The target is a sulfotransferase family 2 domain-containing protein from Campylobacter.

Target sequence: MELKLFKDYHDKYGCIFIHVPKVAGTSIERVVFETDKWLVGHVRALDYINQDKNKFESYFSFAFVRNPFDRMVSAFHYLKKGGGNDYDKNWANENLKDFDTFEQFVLALQNKNVKDKILSWQHFTPQYKFICDENKNIL

Starting minibinder sequence: MSRFTSYLFVRGRKKLDDSDDDSDSKVFVILVKIEGESFDGGPPTSFRAYLYDPDGRLLPLPPADTEEEIIAEAFRAALEVAEAYRAR

Backbone model:
């Protein structure tokens, strides 16, 4: 018997909370949905997509990131300063030159070509995995 | 003073108006930067938030005294902006 991932409260609000590991996801769901009955654990976006892709895409999905996002912020700024070697420096000049802030960088990932390029670089692959499935691009 | 940064983001998919027959769509993001401030090394006692819409426009949100309050406001504002953006 397949586990039902889409609950009535998902349908009620049209929103899905994606738990990022090592973040207080339970507290966030209590704040946002004002209930603890909606705690589905650390279900990945891919799990929702595999069960009903059209339904998943019709809803908003949201995530809250604390401290683990700081590693992505640190990687961005590290590379903006030239990284640790000439390969990092050349890559950053080619791929990050148009982004003055981390926020601009994150918003740019809305573009698939930018996202695919960023995901290919070693400093971002581990951090980005929390937001994306390896086989499907969520953000 | 110590500063703690968190992010709330909302992802949605918007159908392109000129593509009724092939289901073309694009992903968009609302990003809320949440800053907590601590003046004595203890837990943060002041919170500010800044919402970035998909076009990069910045909207400062009302400040709050607790993390619970700023997260609730961040989500409310982000959902409102996301709904409006998708409807355009």

All structures and outcomes described here are computed predictions, plausible but not verified by measurement.

## Mutant 1: E67Y, A82P

Against the starting design, which is the first baseline, the E67Y/A82P mutant loses heavily on predicted affinity. Both positions lie in the binder's helix, where Glu67 forms a salt bridge with target Arg66 and Ala82 rests against target Phe60. The mutant cannot be placed reliably on the target. Tyrosine removes the charge and proline tends to break helices, so either edit could be responsible.

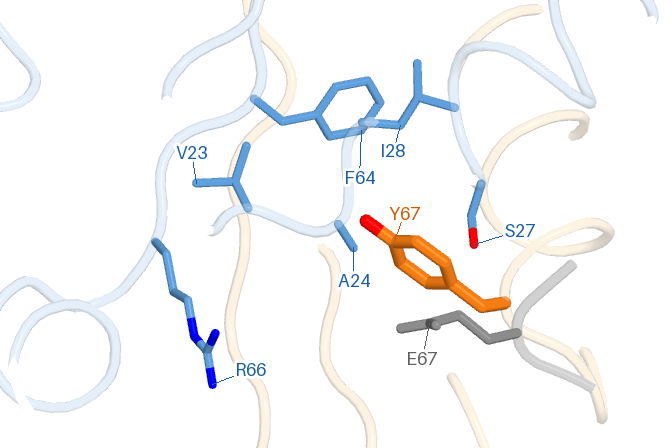
E67Y near target Phe64 and Arg66, with the old side chain in gray, the new one in orange and target residues in blue. Dashes in these pictures mark polar contacts in a single prediction; the discussion ignores those that don't recur across predictions.

## Mutant 2: V10F

With V10F, the binder is predicted to grip the target better. Val10, on the binder's first strand, touches target Phe60 and Phe62. Phenylalanine keeps both and also reaches target Cys15, while binder Phe75 gains target Tyr13. The larger ring probably fills this hydrophobic patch more completely. The mutant becomes the baseline.

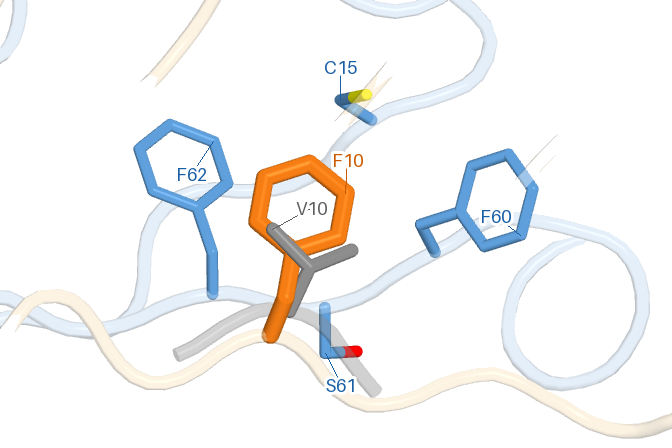
V10F beside target Cys15, Phe60 and Phe62.

## Mutant 3: L8E, Y52W, R86M

Carrying L8E, Y52W and R86M, the binder is expected to attach far less firmly. In the baseline, first-strand Leu8 lies against target Phe62 and Phe64, and third-strand Tyr52 meets target Glu103. Helical Arg86 touches target Phe60 and hydrogen-bonds to the backbone of target Ser58. No dependable complex emerges for the mutant. Burying a glutamate against aromatic rings is a plausible cause, although the edits are not separated.

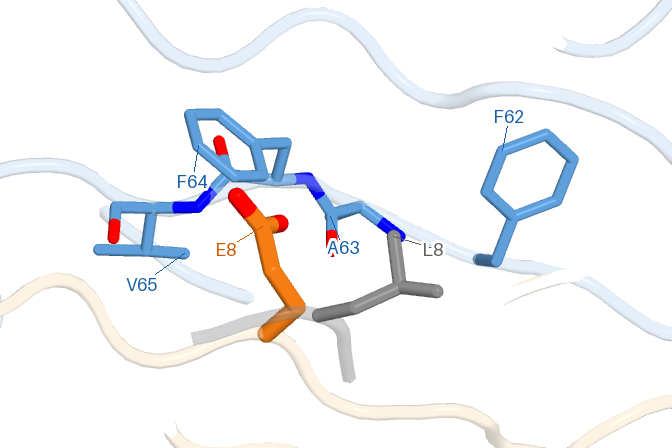
L8E near target Phe62 and Phe64, with the mutant laid onto the earlier design's pose.

## Mutant 4: L79V

The L79V mutant falls behind the baseline on computed affinity. Leu79 extends from the binder's helix to target Phe60, whereas valine makes no lasting contact. Binder Phe10 also loses target Cys15, and binder Phe75 loses target Tyr13. Valine is hydrophobic too, but appears too short to span the gap.

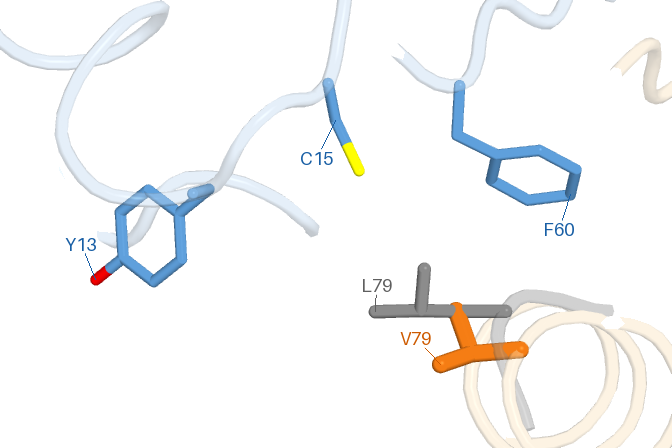
L79V with target Tyr13, Cys15 and Phe60.

## Mutant 5: F9E

With F9E, the modelled grip is much weaker. Phe9, in the binder's first strand, makes a backbone hydrogen bond with target Ala63 and contacts target Leu139. The mutant has no trustworthy placement. Glutamate could in principle make the same backbone bond, so the likely difficulty is a charge in nonpolar surroundings.

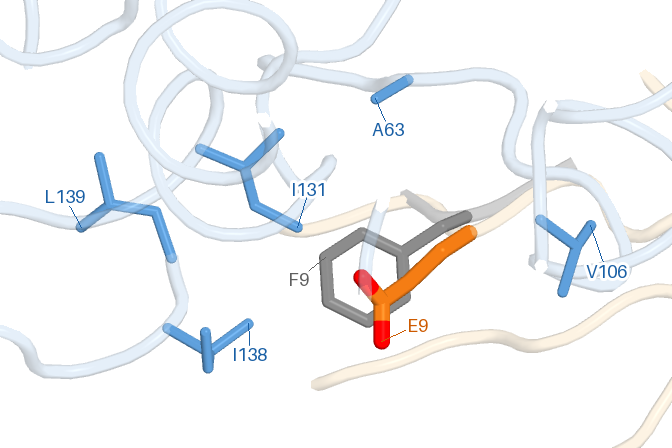
F9E among target Ala63, Ile131, Ile138 and Leu139.

## Mutant 6: Y7I, E67Q, A82Y

A binder bearing Y7I, E67Q and A82Y is predicted to attach less firmly. On the first strand, Tyr7 touches target Phe69 and Phe102 and hydrogen-bonds to target Glu103. Isoleucine gives these up, though it keeps the backbone bond to target Val65 and leans on that residue. In the helix, Gln67 loses the salt bridge to target Arg66, while Tyr82 stays on target Phe60. The whole binder shifts, and its Glu68 finds a salt bridge with target Arg30, so the loss cannot be assigned to one edit.

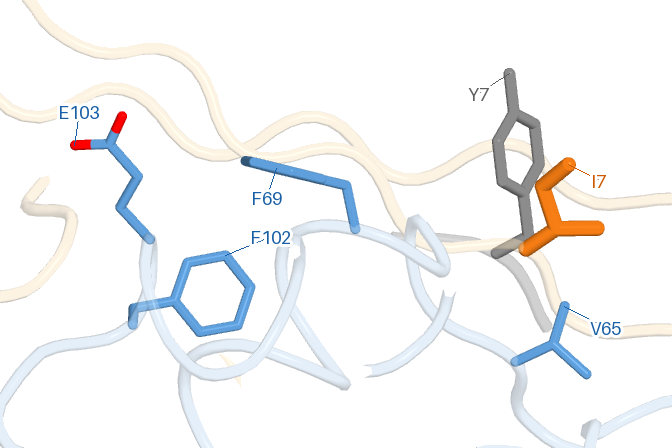
Y7I with target Val65, Phe69, Phe102 and Glu103.

## Mutant 7: P54N, F75W, A82L

Against the baseline, the P54N/F75W/A82L mutant loses by a wide margin on predicted affinity. Before the edits, the backbone of binder loop residue Pro54 hydrogen-bonds to target Gln110. In the helix, Phe75 sits among target Tyr13, Cys15, Val32 and Phe62, and Ala82 meets target Phe60. The mutant's position is too uncertain for its contacts to be read. Tryptophan may overfill the pocket, but the other edits could also contribute.

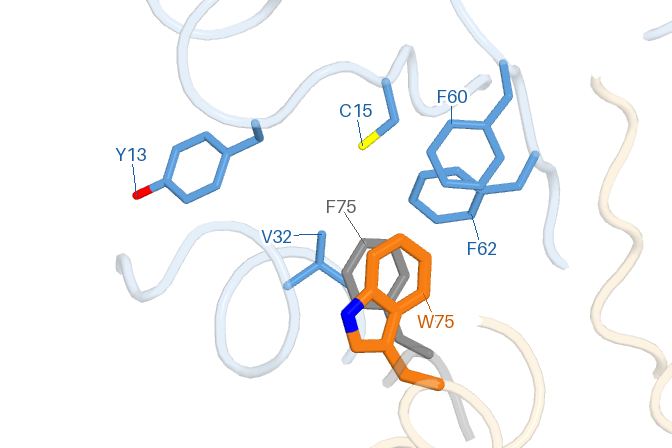
F75W among target Tyr13, Cys15, Val32 and Phe62.

## Mutant 8: F28P, F75L, E83F

With F28P, F75L and E83F, the binder is expected to grip far worse. Its second-strand Phe28 and helical Glu83 both contact target Phe60 in the baseline, and its Phe75 occupies the neighbouring pocket. The mutant yields no convincing bound structure. Proline may disrupt the strand and leucine may underfill the pocket, but neither effect is isolated here.

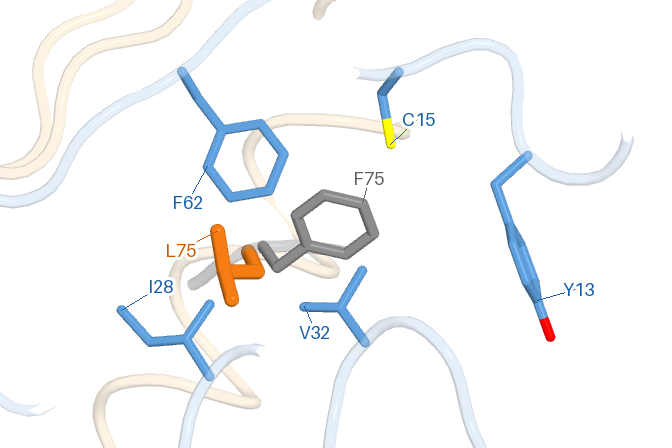
F75L with target Tyr13, Cys15, Val32 and Phe62.

## Mutant 9: L8V, R11F

Carrying L8V and R11F on its first strand, the binder is modelled as attaching less firmly. The shorter Val8 retains target Phe64 but loses Phe62. Phe11 keeps the backbone bond to target Ser61 and lies against target Ile131 and Ile138. However, it gives up arginine's salt bridge to target Glu57 and hydrogen bond to the Ile138 backbone. The new nonpolar contacts apparently fail to offset the combined losses.

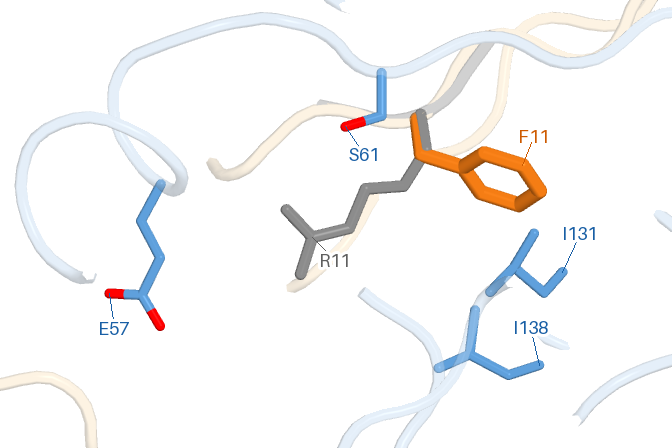
R11F near target Glu57, Ser61, Ile131 and Ile138.

## Mutant 10: Y7W, F9L, I71M

Against the baseline, the Y7W/F9L/I71M mutant wins on predicted affinity. Binder Trp7 lies along target Val65 and Arg66, replacing tyrosine's contacts with target Phe69, Phe102 and Glu103. Binder Leu9 loses target Leu139, but both strand positions keep their backbone bonds. In the helix, Met71 exchanges target Ile28 for Ala24 and stays on target Phe64, which binder Ile34 now also touches. The gain may reflect a better fit around this target strand, though no single edit can be credited. All three enter the baseline.

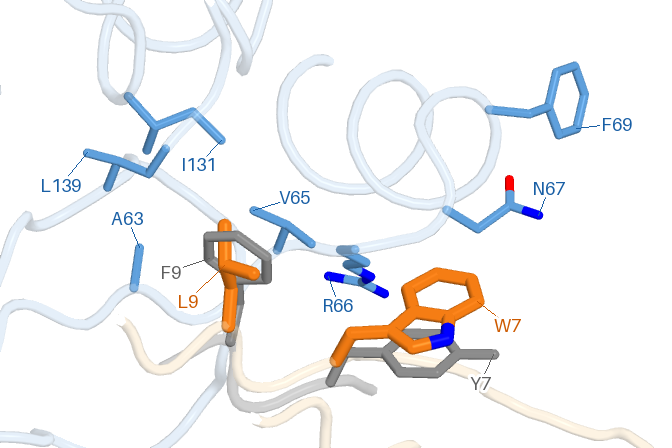
Y7W and F9L with target Ala63, Val65, Arg66 and Leu139.

## Mutant 11: I34S

With I34S, the computed grip weakens. Ile34, on the binder's second strand, contacts target Phe64, whereas serine only grazes target Asp70 and the binder sits in a different orientation. A nonpolar side chain here probably helps to seat the binder over Phe64.

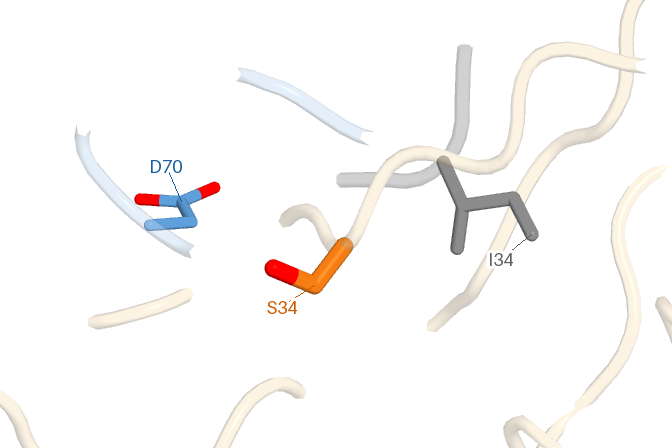
I34S and target Asp70, with the old binder laid onto the new pose.

## Mutant 12: W7Y, F10L, A72L

The binder carrying W7Y, F10L and A72L is predicted to hold less firmly. Its Tyr7 keeps the backbone bond but lacks tryptophan's packing against target Val65 and Arg66, while its Leu10 still meets target Phe60 and Phe62. In the helix, Leu72 reaches target Ile28 and Val31, where alanine only brushed Val31. Nearby, binder Glu67 and Glu68 lose contacts with target Ala24, Gly25 and Thr26. The smaller strand residues may cost more than Leu72 adds, although their effects are not separated.

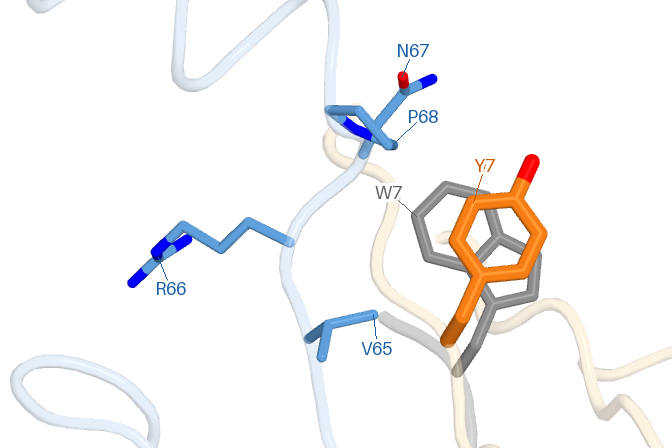
W7Y beside target Val65, Arg66, Asn67 and Pro68.

## Mutant 13: R11K, A72V

The R11K/A72V mutant roughly ties with the baseline on predicted affinity. Binder Lys11 keeps the backbone bond to target Ser61 and the contact with target Leu139, but lacks arginine's salt bridge to target Glu57. Binder Val72 settles against target Val31, while binder Glu67 and Glu68 lose the same contacts as in the previous mutant. Gains and losses seem to cancel, and the baseline is unchanged.

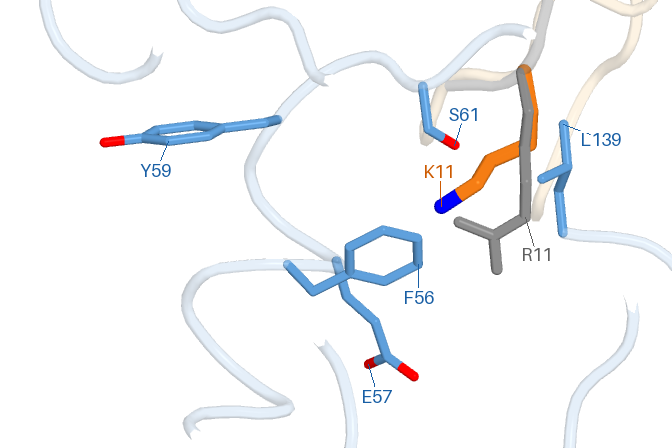
R11K with target Glu57, Ser61 and Leu139.

## Mutant 14: S25T, V29T

With S25T and V29T, the binder is computed to grip better. Both lie on its second strand. Before and after the edits, position 25 has no stable target contact and position 29 only skims target Leu139, so the contacts do not explain the result. Both threonines join the baseline.

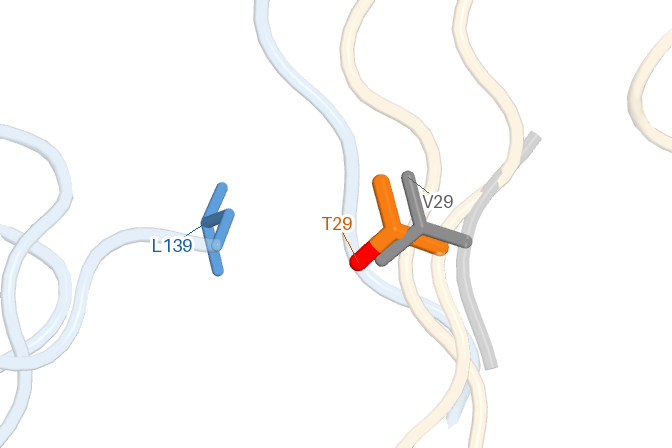
V29T near target Leu139.

## Mutant 15: R11K, A72V

Carrying R11K and A72V alongside the threonines, the binder is expected to attach more firmly. In this baseline, binder Arg11 already lacks the salt bridge to target Glu57, and lysine preserves its contacts with target Ser61 and Leu139. Binder Val72 again engages target Val31, and binder Glu68 gains target Ile28. The pair may fare differently from mutant 13 because there is now no bridge to lose. Both edits are carried forward.

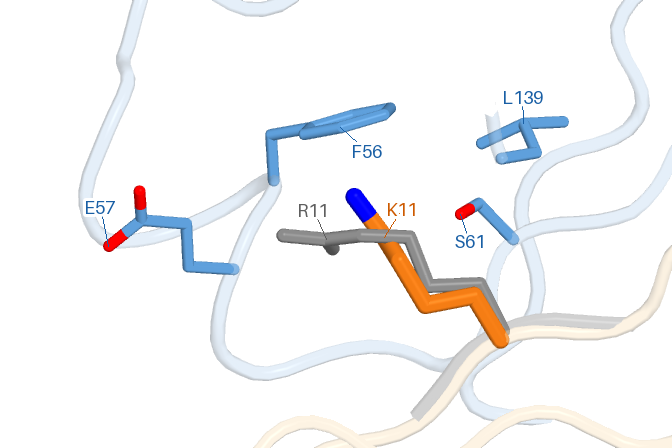
R11K near target Phe56, Glu57, Ser61 and Leu139.

## Mutant 16: S6L, L8M, V72N

Against the baseline, the S6L/L8M/V72N mutant loses on modelled affinity. Binder Ser6 makes only glancing contacts, whereas Leu6 reaches target Val23. Binder Met8 retains target Phe62 and Phe64, and Asn72 sets a polar amide against target Val31. Although binder Arg76 gains a salt bridge to target Glu34, binder Thr5 loses its backbone bond to target Asn67, and the Trp7 side chain leaves target Val65. Looser strand pairing and the polar mismatch are both possible causes.

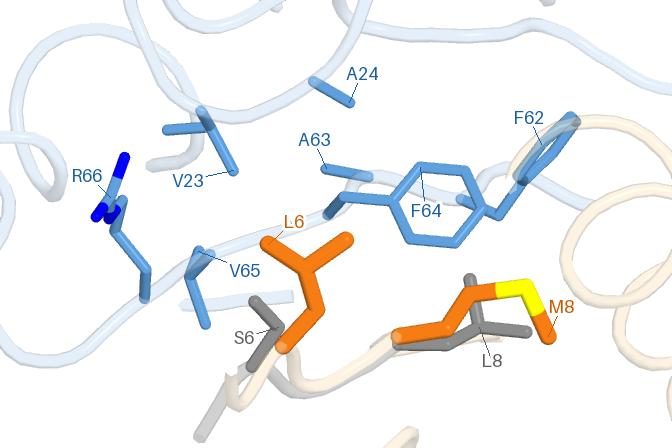
L8M and S6L with target Val23, Phe62, Phe64 and Val65.

## Mutant 17: F75L

With F75L alone, the binder is predicted to grip worse. Its helical Phe75 contacts target Cys15, Val32 and Phe62, while leucine keeps the latter two but falls short of Cys15. The pocket appears to suit the reach and shape of a phenyl ring, and Phe75 is retained.

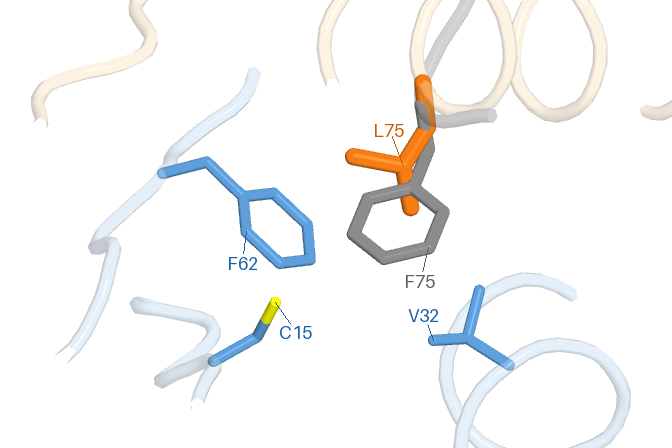
F75L beside target Cys15, Val32 and Phe62.

## The final design and the target's preferences

The best design is mutant 15, which is predicted to bind far better than the start and has a confidently modelled interface. It carries Y7W, F9L, V10F, R11K, S25T, V29T, I71M and A72V.

Final sequence: MSRFTSWLLFKGRKKLDDSDDDSDTKVFTILVKIEGESFDGGPPTSFRAYLYDPDGRLLPLPPADTEEEIMVEAFRAALEVAEAYRAR

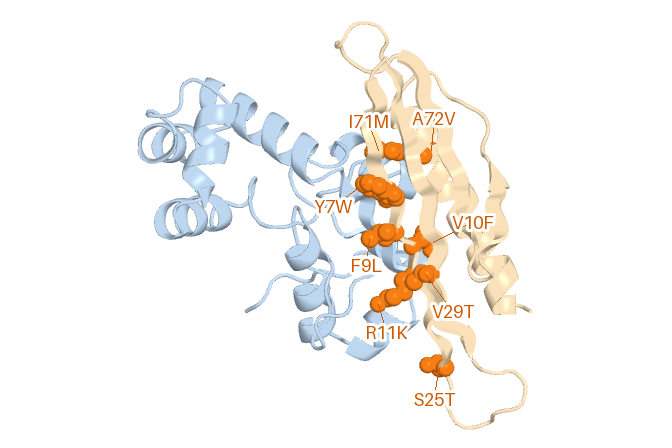
The final complex, with the target in pale blue, the binder in pale orange and side chains that differ from the start as orange spheres.

The predictions favor a binder whose first strand pairs with a target strand, the backbones of binder residues 5, 7, 9 and 11 bonding to target Asn67, Val65, Ala63 and Ser61. The favored side chains here are mostly large and nonpolar: Trp7 along target Val65 and Arg66, Leu8 on target Phe62 and Phe64, leucine or phenylalanine at position 9, and Phe10 on target Phe60 and Phe62. Binder position 11 accepts lysine or arginine, and binder Arg13 supplies a salt bridge to target Glu57.

They also favor covering the adjacent hydrophobic face, with binder Ile34 and Met71 on target Phe64, Val72 on target Val31, Phe75 in the pocket beside target Cys15, and Leu79 on target Phe60. Single edits support Phe10, Ile34, Phe75 and Leu79, whereas the evidence for Trp7, Leu8, Met71 and Val72 comes only from combinations. The clearest changes to avoid are a negative charge at binder position 9 and smaller side chains at 34, 75 or 79. With less certainty, the predictions also disfavor a charge at position 8 and proline within the binder's helix or strands.